Side-chain changes in an antibody Fv against a molybdopterin oxidoreductase

A protein surface made of strands, loops and a short helix poses a mixed chemical problem. Its nonpolar side chains can be covered, but the backbone groups and charges among them need new partners if a binder displaces their water. The target here, a molybdopterin oxidoreductase sequence from an unclassified Methylobacterium, presents such a surface to an antibody Fv. All structures and binding effects described are model predictions, not experimental findings.

Target sequence: MESIPKFLQGVFGYTGAGLDRSALLASTLIYTVPSTKRAQFVYLRAGNAGPELVCLSLVIAGKAARYLPIGAKAGMNVPLTIVEDLQPDTRVEIHISAPEGATGQVVVDVGLLEI

Starting design: VH: EVQLVESGGGLVQPGGSLRLSCAASGFTISDDFMNWVRQAPGKGLEWVGEIAAKEYYDTTHYAESVKGRFTISRDDSKNSLYLQMNSLKTEDTAVYYCARLHTGYDDDGGNDLGFDPWGQGTTVTVSS VL: DIVMTQTPLSLSVTPGQPASISCKSSQSLPNYDDRIPLNWVLQKPGQSPQRLIYEASYLVSGVPDRFSGSGSGTDFTLKISRVEAEDVGVYYCMQYQQWFTFGQGTKLEIK

Predicted structure:
Amino acid sequence: MESIPKFLQGVFGYTGAGLDRSALLASTLIYTVPSTKRAQFVYLRAGNAGPELVCLSLVIAGKAARYLPIGAKAGMNVPLTIVEDLQPDTRVEIHISAPEGATGQVVVDVGLLEI
Amino acid sequence: EVQLVESGGGLVQPGGSLRLSCAASGFTISDDFMNWVRQAPGKGLEWVGEIAAKEYYDTTHYAESVKGRFTISRDDSKNSLYLQMNSLKTEDTAVYYCARLHTGYDDDGGNDLGFDPWGQGTTVTVSS
Amino acid sequence: DIVMTQTPLSLSVTPGQPASISCKSSQSLPNYDDRIPLNWVLQKPGQSPQRLIYEASYLVSGVPDRFSGSGSGTDFTLKISRVEAEDVGVYYCMQYQQWFTFGQGTKLEIK
Repeated sequence: MESIPKFLQGVFGYTGAGLDRSALLASTLIYTVPSTKRAQFVYLRAGNAGPELVCLSLVIAGKAARYLPIGAKAGMNVPLTIVEDLQPDTRVEIHISAPEGATGQVVVDVGLLEI
Repeated sequence: EVQLVESGGGLVQPGGSLRLSCAASGFTISDDFMNWVRQAPGKGLEWVGEIAAKEYYDTTHYAESVKGRFTISRDDSKNSLYLQMNSLKTEDTAVYYCARLHTGYDDDGGNDLGFDPWGQGTTVTVSS
Repeated sequence: DIVMTQTPLSLSVTPGQPASISCKSSQSLPNYDDRIPLNWVLQKPGQSPQRLIYEASYLVSGVPDRFSGSGSGTDFTLKISRVEAEDVGVYYCMQYQQWFTFGQGTKLEIK
């Protein structure tokens, strides 16, 4: 049996509705763990090309699990050795919050292993 | 049977406004991500924008070419999607389709994602 | 944005002969065990677009098995093993790694 790498990645624009009000970053980044497998996060990597602070949220089964505050023009790399295993059929989403009216782009690269 | 029917297309002058409608039947439109895609005469398909399902608070995203001029909205009581187009330009001339984003995963973890169904389209002509 | 480039832009095929359409992305698309975020879409004359293939190589339910998709990296191909009259139309590739971008389209005609 071999693990299969999975990546949730890309460059996405946003329009902020307030730092206290997150929204789904992109419909194309939604991931559901295969019904016959489990998954493990390996890392979260993100960059903020915008002029203001943003916060990315890793949402697992509808609940925010991790917050990733990223300053203007900054990046973040988080090894994920302490995030729990993802059960079959678990839905993973990436959300973003930013100051109202703020626009910009974020680079996202979330690595997982399917087991 | 799942259907989408667009309406509201027509002739409009540059700088004008127009609102397109998309009536959904056979499913609850607020449960799905809904999209607009356009096709200029003799040209290919171009994604215009998306409104998220209600559980994602109707968040909208737009292609750069229309951002700030177009607004997607949904009226759940009429099971209908709208595209408000302002500050129209001649390059906005196109057939406009609404489309549901099909989402799913097969048993092997494949991401079965794409537009299905599409409406029949409604024609917008922007000219002097 | 990920730009999708199709070749050829027009193709005339004798019925029963094979056809091949190429799609090239401006950056490599991720590949997870031959699953790649790429659709093939057909727009028949006078009709709305319809999906043919998802994940680069998987047939949408109800699509004839004379259609097949393949490719990796930046290069993708749609093949029709035996073209039939009902296959006439414009074929688009579409990436869905980062929002949605279509190729320019390939018009298939019967000769």

Binder residues are marked VH or VL and numbered sequentially along each chain, without an antibody numbering scheme. Each trial alters the baseline, the best design so far, and is compared with it.

Trial 1 is VH F33->N + VL Q98->N. Following these changes, the complex shows greatly impaired predicted binding. In the baseline, VH F33 in CDR-H1 rests against target L24, S27 and I30, while VL Q98 in CDR-L3 lies along target G10, V11 and F12 and hydrogen-bonds to the V11 backbone. The variant has no reliable pose. Lost aromatic surface, a shorter amide or both could be responsible.

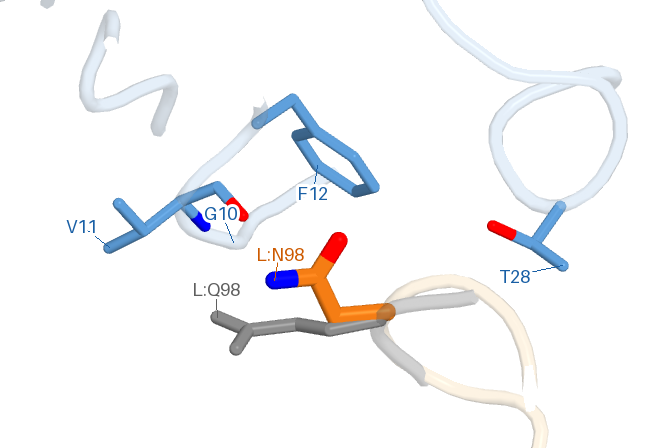
VL Q98->N overlaid on the baseline pose, with the old side chain gray, the new one orange and target G10, V11, F12 and T28 blue. These views use one predicted model apiece and draw its polar contacts as dashes; some don't hold up in repeat predictions, and the text doesn't count them.

For the binder carrying VH T59->Y + VL D33->V in trial 2, modelled association is strongly disfavored relative to the baseline. VH T59 in CDR-H2 originally touches target A23, and VL D33 in CDR-L1 touches target I4. Tyrosine adds bulk and valine removes a charge, but their contacts are uncertain and their effects cannot be separated.

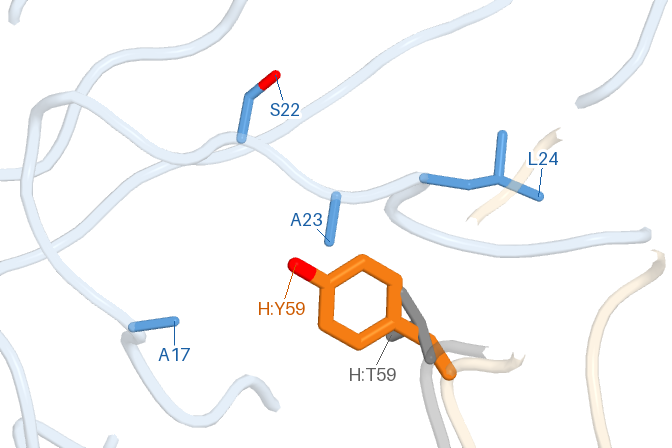
VH T59->Y beside target A17, S22, A23 and L24.

For the VH L113->I + VL Y32->F variant of trial 3, predicted affinity falls steeply. VH L113 in CDR-H3 only grazes target S27, whereas VL Y32 in CDR-L1 sits against target P5 and K6. One change moves a branch point and the other deletes a hydroxyl. The variant cannot be placed with confidence, and this pair alone does not show which matters.

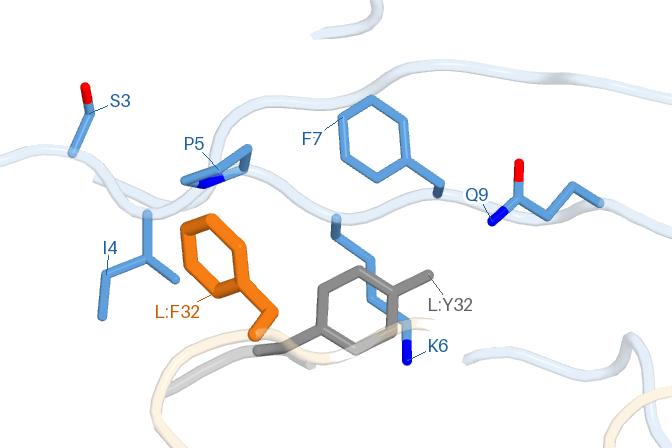
VL Y32->F overlaid on the baseline pose, near target I4, P5, K6 and F7.

In trial 4, VH F33->V + VL Y32->F is predicted to render the binder far less potent at binding the target. Valine stays nonpolar but probably cannot span target L24, S27 and I30 as the ring does. The hydroxyl removed near target P5 and K6 may also count, and no dependable structure settles the question.

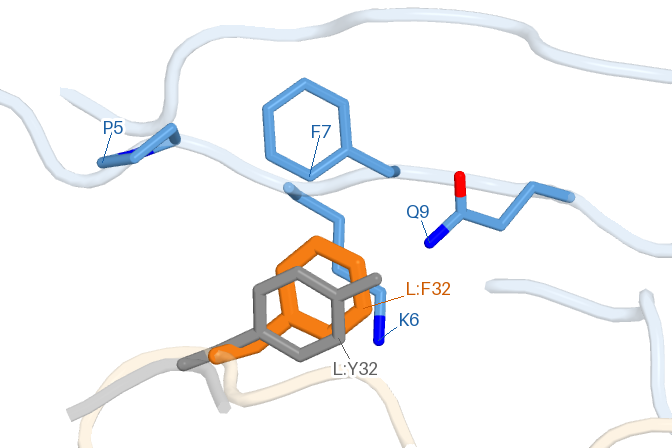
VL Y32->F superimposed on the baseline pose, with target P5, K6, F7 and Q9.

Following VL Y32->F + VL F100->P in trial 5, computed binding is severely impaired, with no well-defined pose. VL F100 in CDR-L3 normally leans on target T28, and proline both removes that aromatic ring and constrains the backbone. VL Y32->F has accompanied another change each time, so its own cost is unknown.

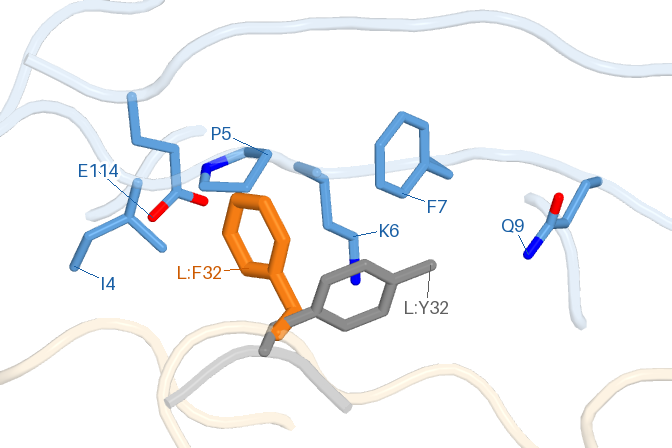
VL Y32->F laid onto the baseline pose, near target I4, P5, K6 and E114.

Trial 6 takes VH L113->I alone, and predicted association is strongly disfavored. This change therefore suffices for a loss like that of trial 3. Leucine's faint contact with target S27 does not explain it, and isoleucine's contacts are unresolved. One possibility is that branching next to the backbone disturbs the shape of CDR-H3. Even a swap between isomers can be costly.

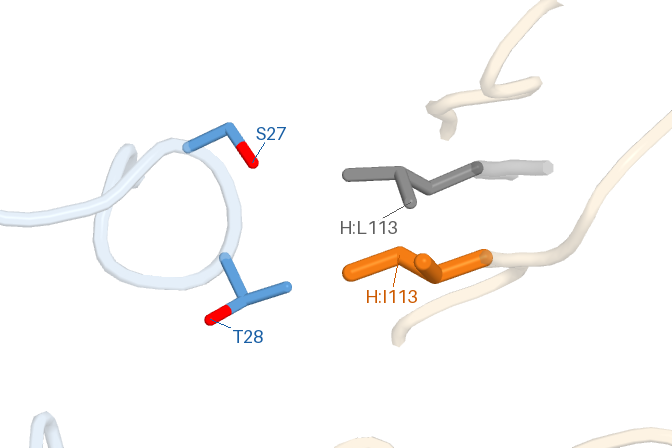
VH L113->I beside target S27 and T28.

For the VL Q98->N variant of trial 7, predicted affinity falls sharply. Asparagine keeps the amide but is one methylene shorter. No trustworthy pose emerges, but a reasonable inference is that glutamine's reach lets it lie along target G10 to F12 while bonding to the V11 backbone. This change could account for trial 1 by itself.

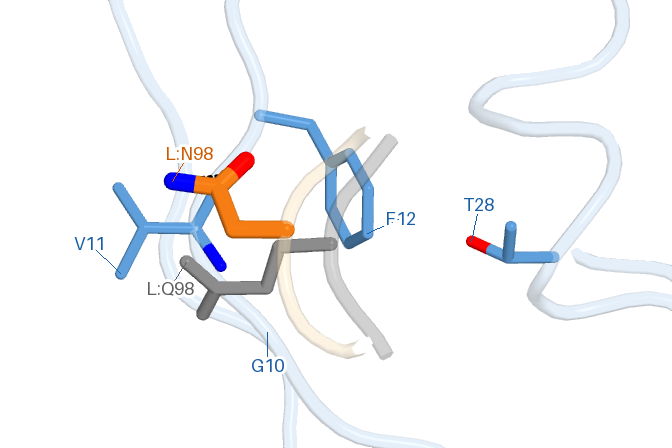
VL Q98->N with target G10, V11, F12 and T28.

In trial 8, VH T103->L + VH N111->Q is expected to make the binder more potent at binding the target. Neither original CDR-H3 residue holds a steady contact. Now VH L103 brushes target S27 and I30, and VH Q111 hydrogen-bonds to the target I30 backbone. Longer side chains seem to bridge a gap, though neither can take the credit alone. Both enter the baseline.

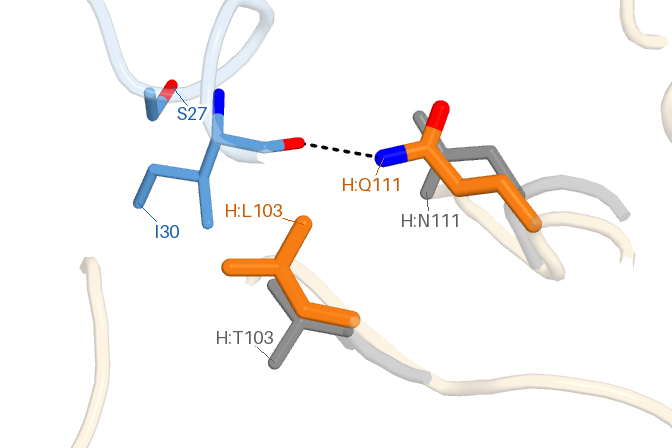
VH T103->L + VH N111->Q near target S27 and I30.

Following VL Q98->F + VL F100->L in trial 9, the complex shows greatly impaired predicted binding, and its geometry is uncertain. A phenylalanine side chain cannot replace glutamine's hydrogen bond to the target V11 backbone, and leucine offers target T28 no flat ring. Either could contribute, and neither is kept.

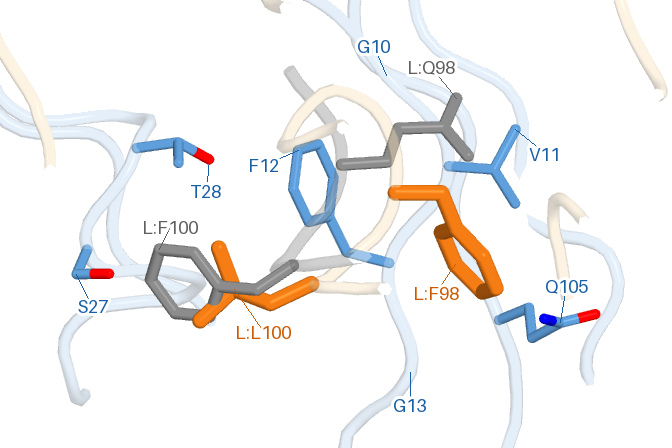
VL Q98->F + VL F100->L with target G10, V11, F12 and T28.

For the binder carrying VH Y105->H in trial 10, modelled association is favored over the baseline. The CDR-H3 tyrosine rests on target T32 and bonds to its backbone. Histidine keeps the packing but hydrogen-bonds to target D89, whose carboxylate plausibly suits an imidazole donor. Elsewhere, the VH D107 backbone gains a bond to target T36, and VL P30 meets target Q9. The change is carried forward.

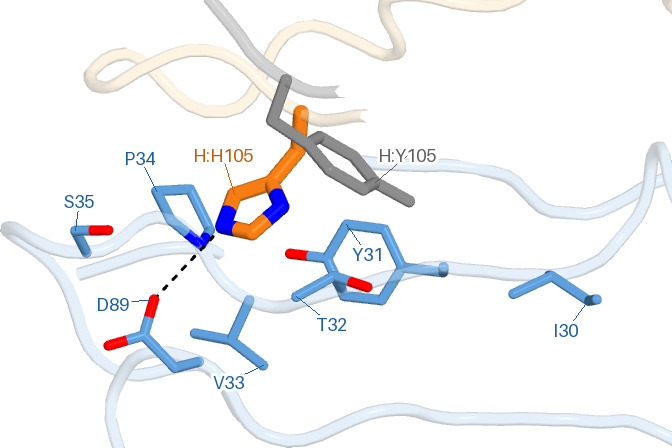
VH Y105->H among target T32, P34, S35 and D89.

For the VH L101->H variant of trial 11, predicted affinity stays about level. The CDR-H3 leucine scarcely reaches target S27, whereas histidine packs against it and forms a hydrogen bond. The new bond may only repay the cost of stripping water from a polar ring. The baseline keeps leucine.

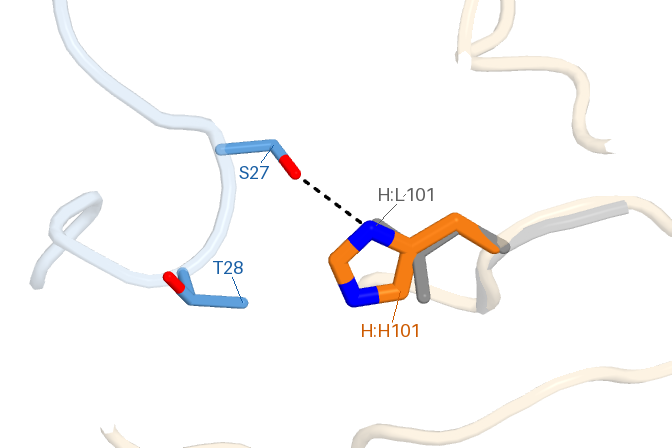
VH L101->H next to target S27 and T28.

In trial 12, VH Y56->N is predicted to leave the binder about equally potent at binding. The CDR-H2 tyrosine covers target L24 and E93 and hydrogen-bonds to target R91 and E93, while asparagine retains only a bond to E93. Meanwhile, VH H105 gains contact with target P34, and VH Q111 moves its bond from the backbone of target I30 to that of T32. These adjustments may offset the lost ring. Tyrosine stays.

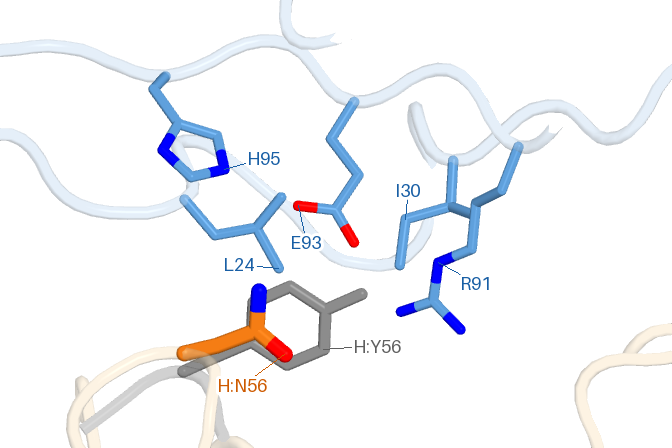
VH Y56->N with target L24, R91, E93 and H95.

Following VL I36->A in trial 13, the complex shows greatly improved predicted binding. Neither residue at this CDR-L1 position makes steady contact with the target, so the effect appears indirect. VH L103 settles onto target I30, the VH D106 backbone bonds to target S35, and VH Q111 bonds to target K6. In exchange, framework residue VH H61 loses its bond to the target L25 backbone, and packing is lost between VH H105 and target T32 and between VL Y32 and target K6. A smaller side chain may let the loops seat differently. Alanine joins the baseline.

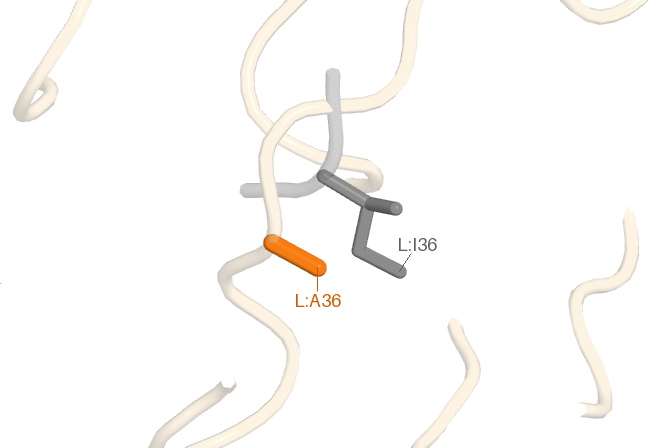
VL I36->A, with no target residue close enough to be drawn.

For the binder carrying VH E50->Y + VL P30->S in trial 14, computed association is strongly disfavored. VH E50 in CDR-H2 hydrogen-bonds to target S27, but tyrosine merely skims target L24. VL P30 in CDR-L1 fits against target F7 and Q9, while serine loses F7, keeps Q9 and bonds to its backbone. The pose also shifts: VH F33 leaves target S27 and meets E93, and VH Y56 trades target L24 and R91 for V59 and G62. Either change could drive this movement, and both are dropped.

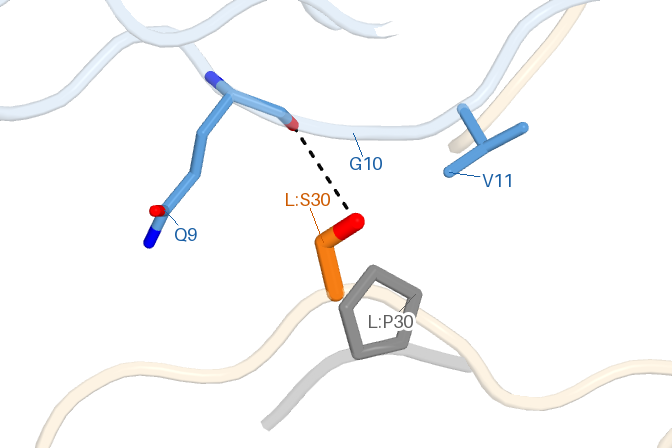
VL P30->S near target Q9, G10 and V11, with the old binder laid onto the new pose.

For the VH L113->Y variant of trial 15, predicted affinity stays roughly level. Leucine lightly touches target S27, T28 and I30, whereas tyrosine presses on I30 and bonds to its backbone. VH H105 gains packing with target T32 and P34, and VH G110 forms a backbone bond with target T32. However, VH L103 loses its packing on target I30, VH D106 its bond to target S35, and VL R35 its contact with target I4, so gains and losses appear to cancel. Tolerance of tyrosine fits the idea that isoleucine's difficulty lies in its branching. Leucine is retained.

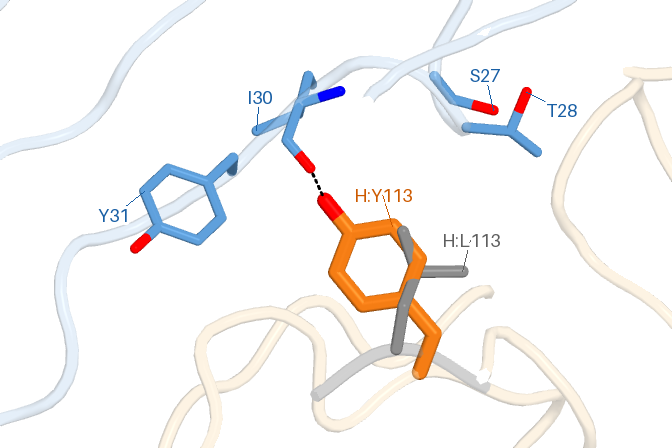
VH L113->Y beside target S27, T28, I30 and Y31.

The highest-ranked design is that of trial 13, carrying VH T103->L + VH Y105->H + VH N111->Q + VL I36->A. Its predicted binding is far better than that of the start, and its interface is modelled with confidence.

Final design: VH: EVQLVESGGGLVQPGGSLRLSCAASGFTISDDFMNWVRQAPGKGLEWVGEIAAKEYYDTTHYAESVKGRFTISRDDSKNSLYLQMNSLKTEDTAVYYCARLHLGHDDDGGQDLGFDPWGQGTTVTVSS VL: DIVMTQTPLSLSVTPGQPASISCKSSQSLPNYDDRAPLNWVLQKPGQSPQRLIYEASYLVSGVPDRFSGSGSGTDFTLKISRVEAEDVGVYYCMQYQQWFTFGQGTKLEIK

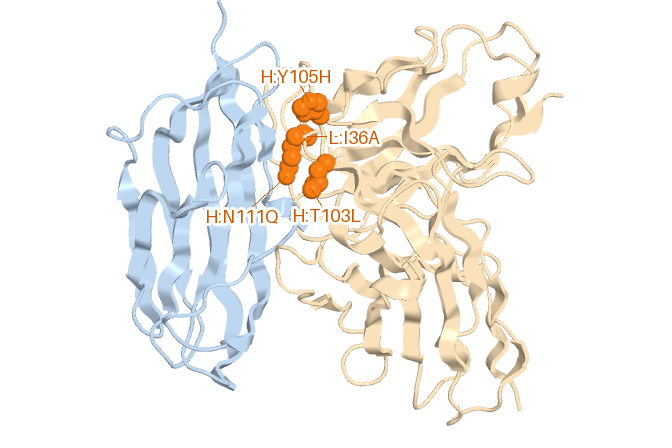
The whole final complex, with the target pale blue, the binder pale orange and side chains that differ from the start as orange spheres.

Against this target, the predictions favor nonpolar cover around the short helix: VH F33 on target L24, S27 and I30, VH L103 on target I30, VL W99 on target F12 and A26, and VL F100 on target T28. VL P30 and VL Y32 extend that cover to the target's N-terminal strand. They also favor polar side chains with enough reach, namely glutamine at VL 98 for the target V11 backbone, glutamine at VH 111 for target K6 and the T28 and I30 backbone, and glutamate at VH 50 for target S27. Salt bridges join VL E55 to target K6 and VL R35 to target E114, though no trial tests them. Histidine is preferred to tyrosine at VH 105, and alanine to isoleucine at VL 36.

The clearest changes to avoid are shortening VL Q98 to asparagine and placing isoleucine at VH 113. Replacements of VH F33, E50 and T59 and of VL P30, Y32, D33 and F100 fare poorly but are seen only in pairs, so those warnings are less certain. Extra hydrogen bonds from VH 101 or VH 113 bring no clear predicted gain, so a new contact is best judged by what happens to the whole interface.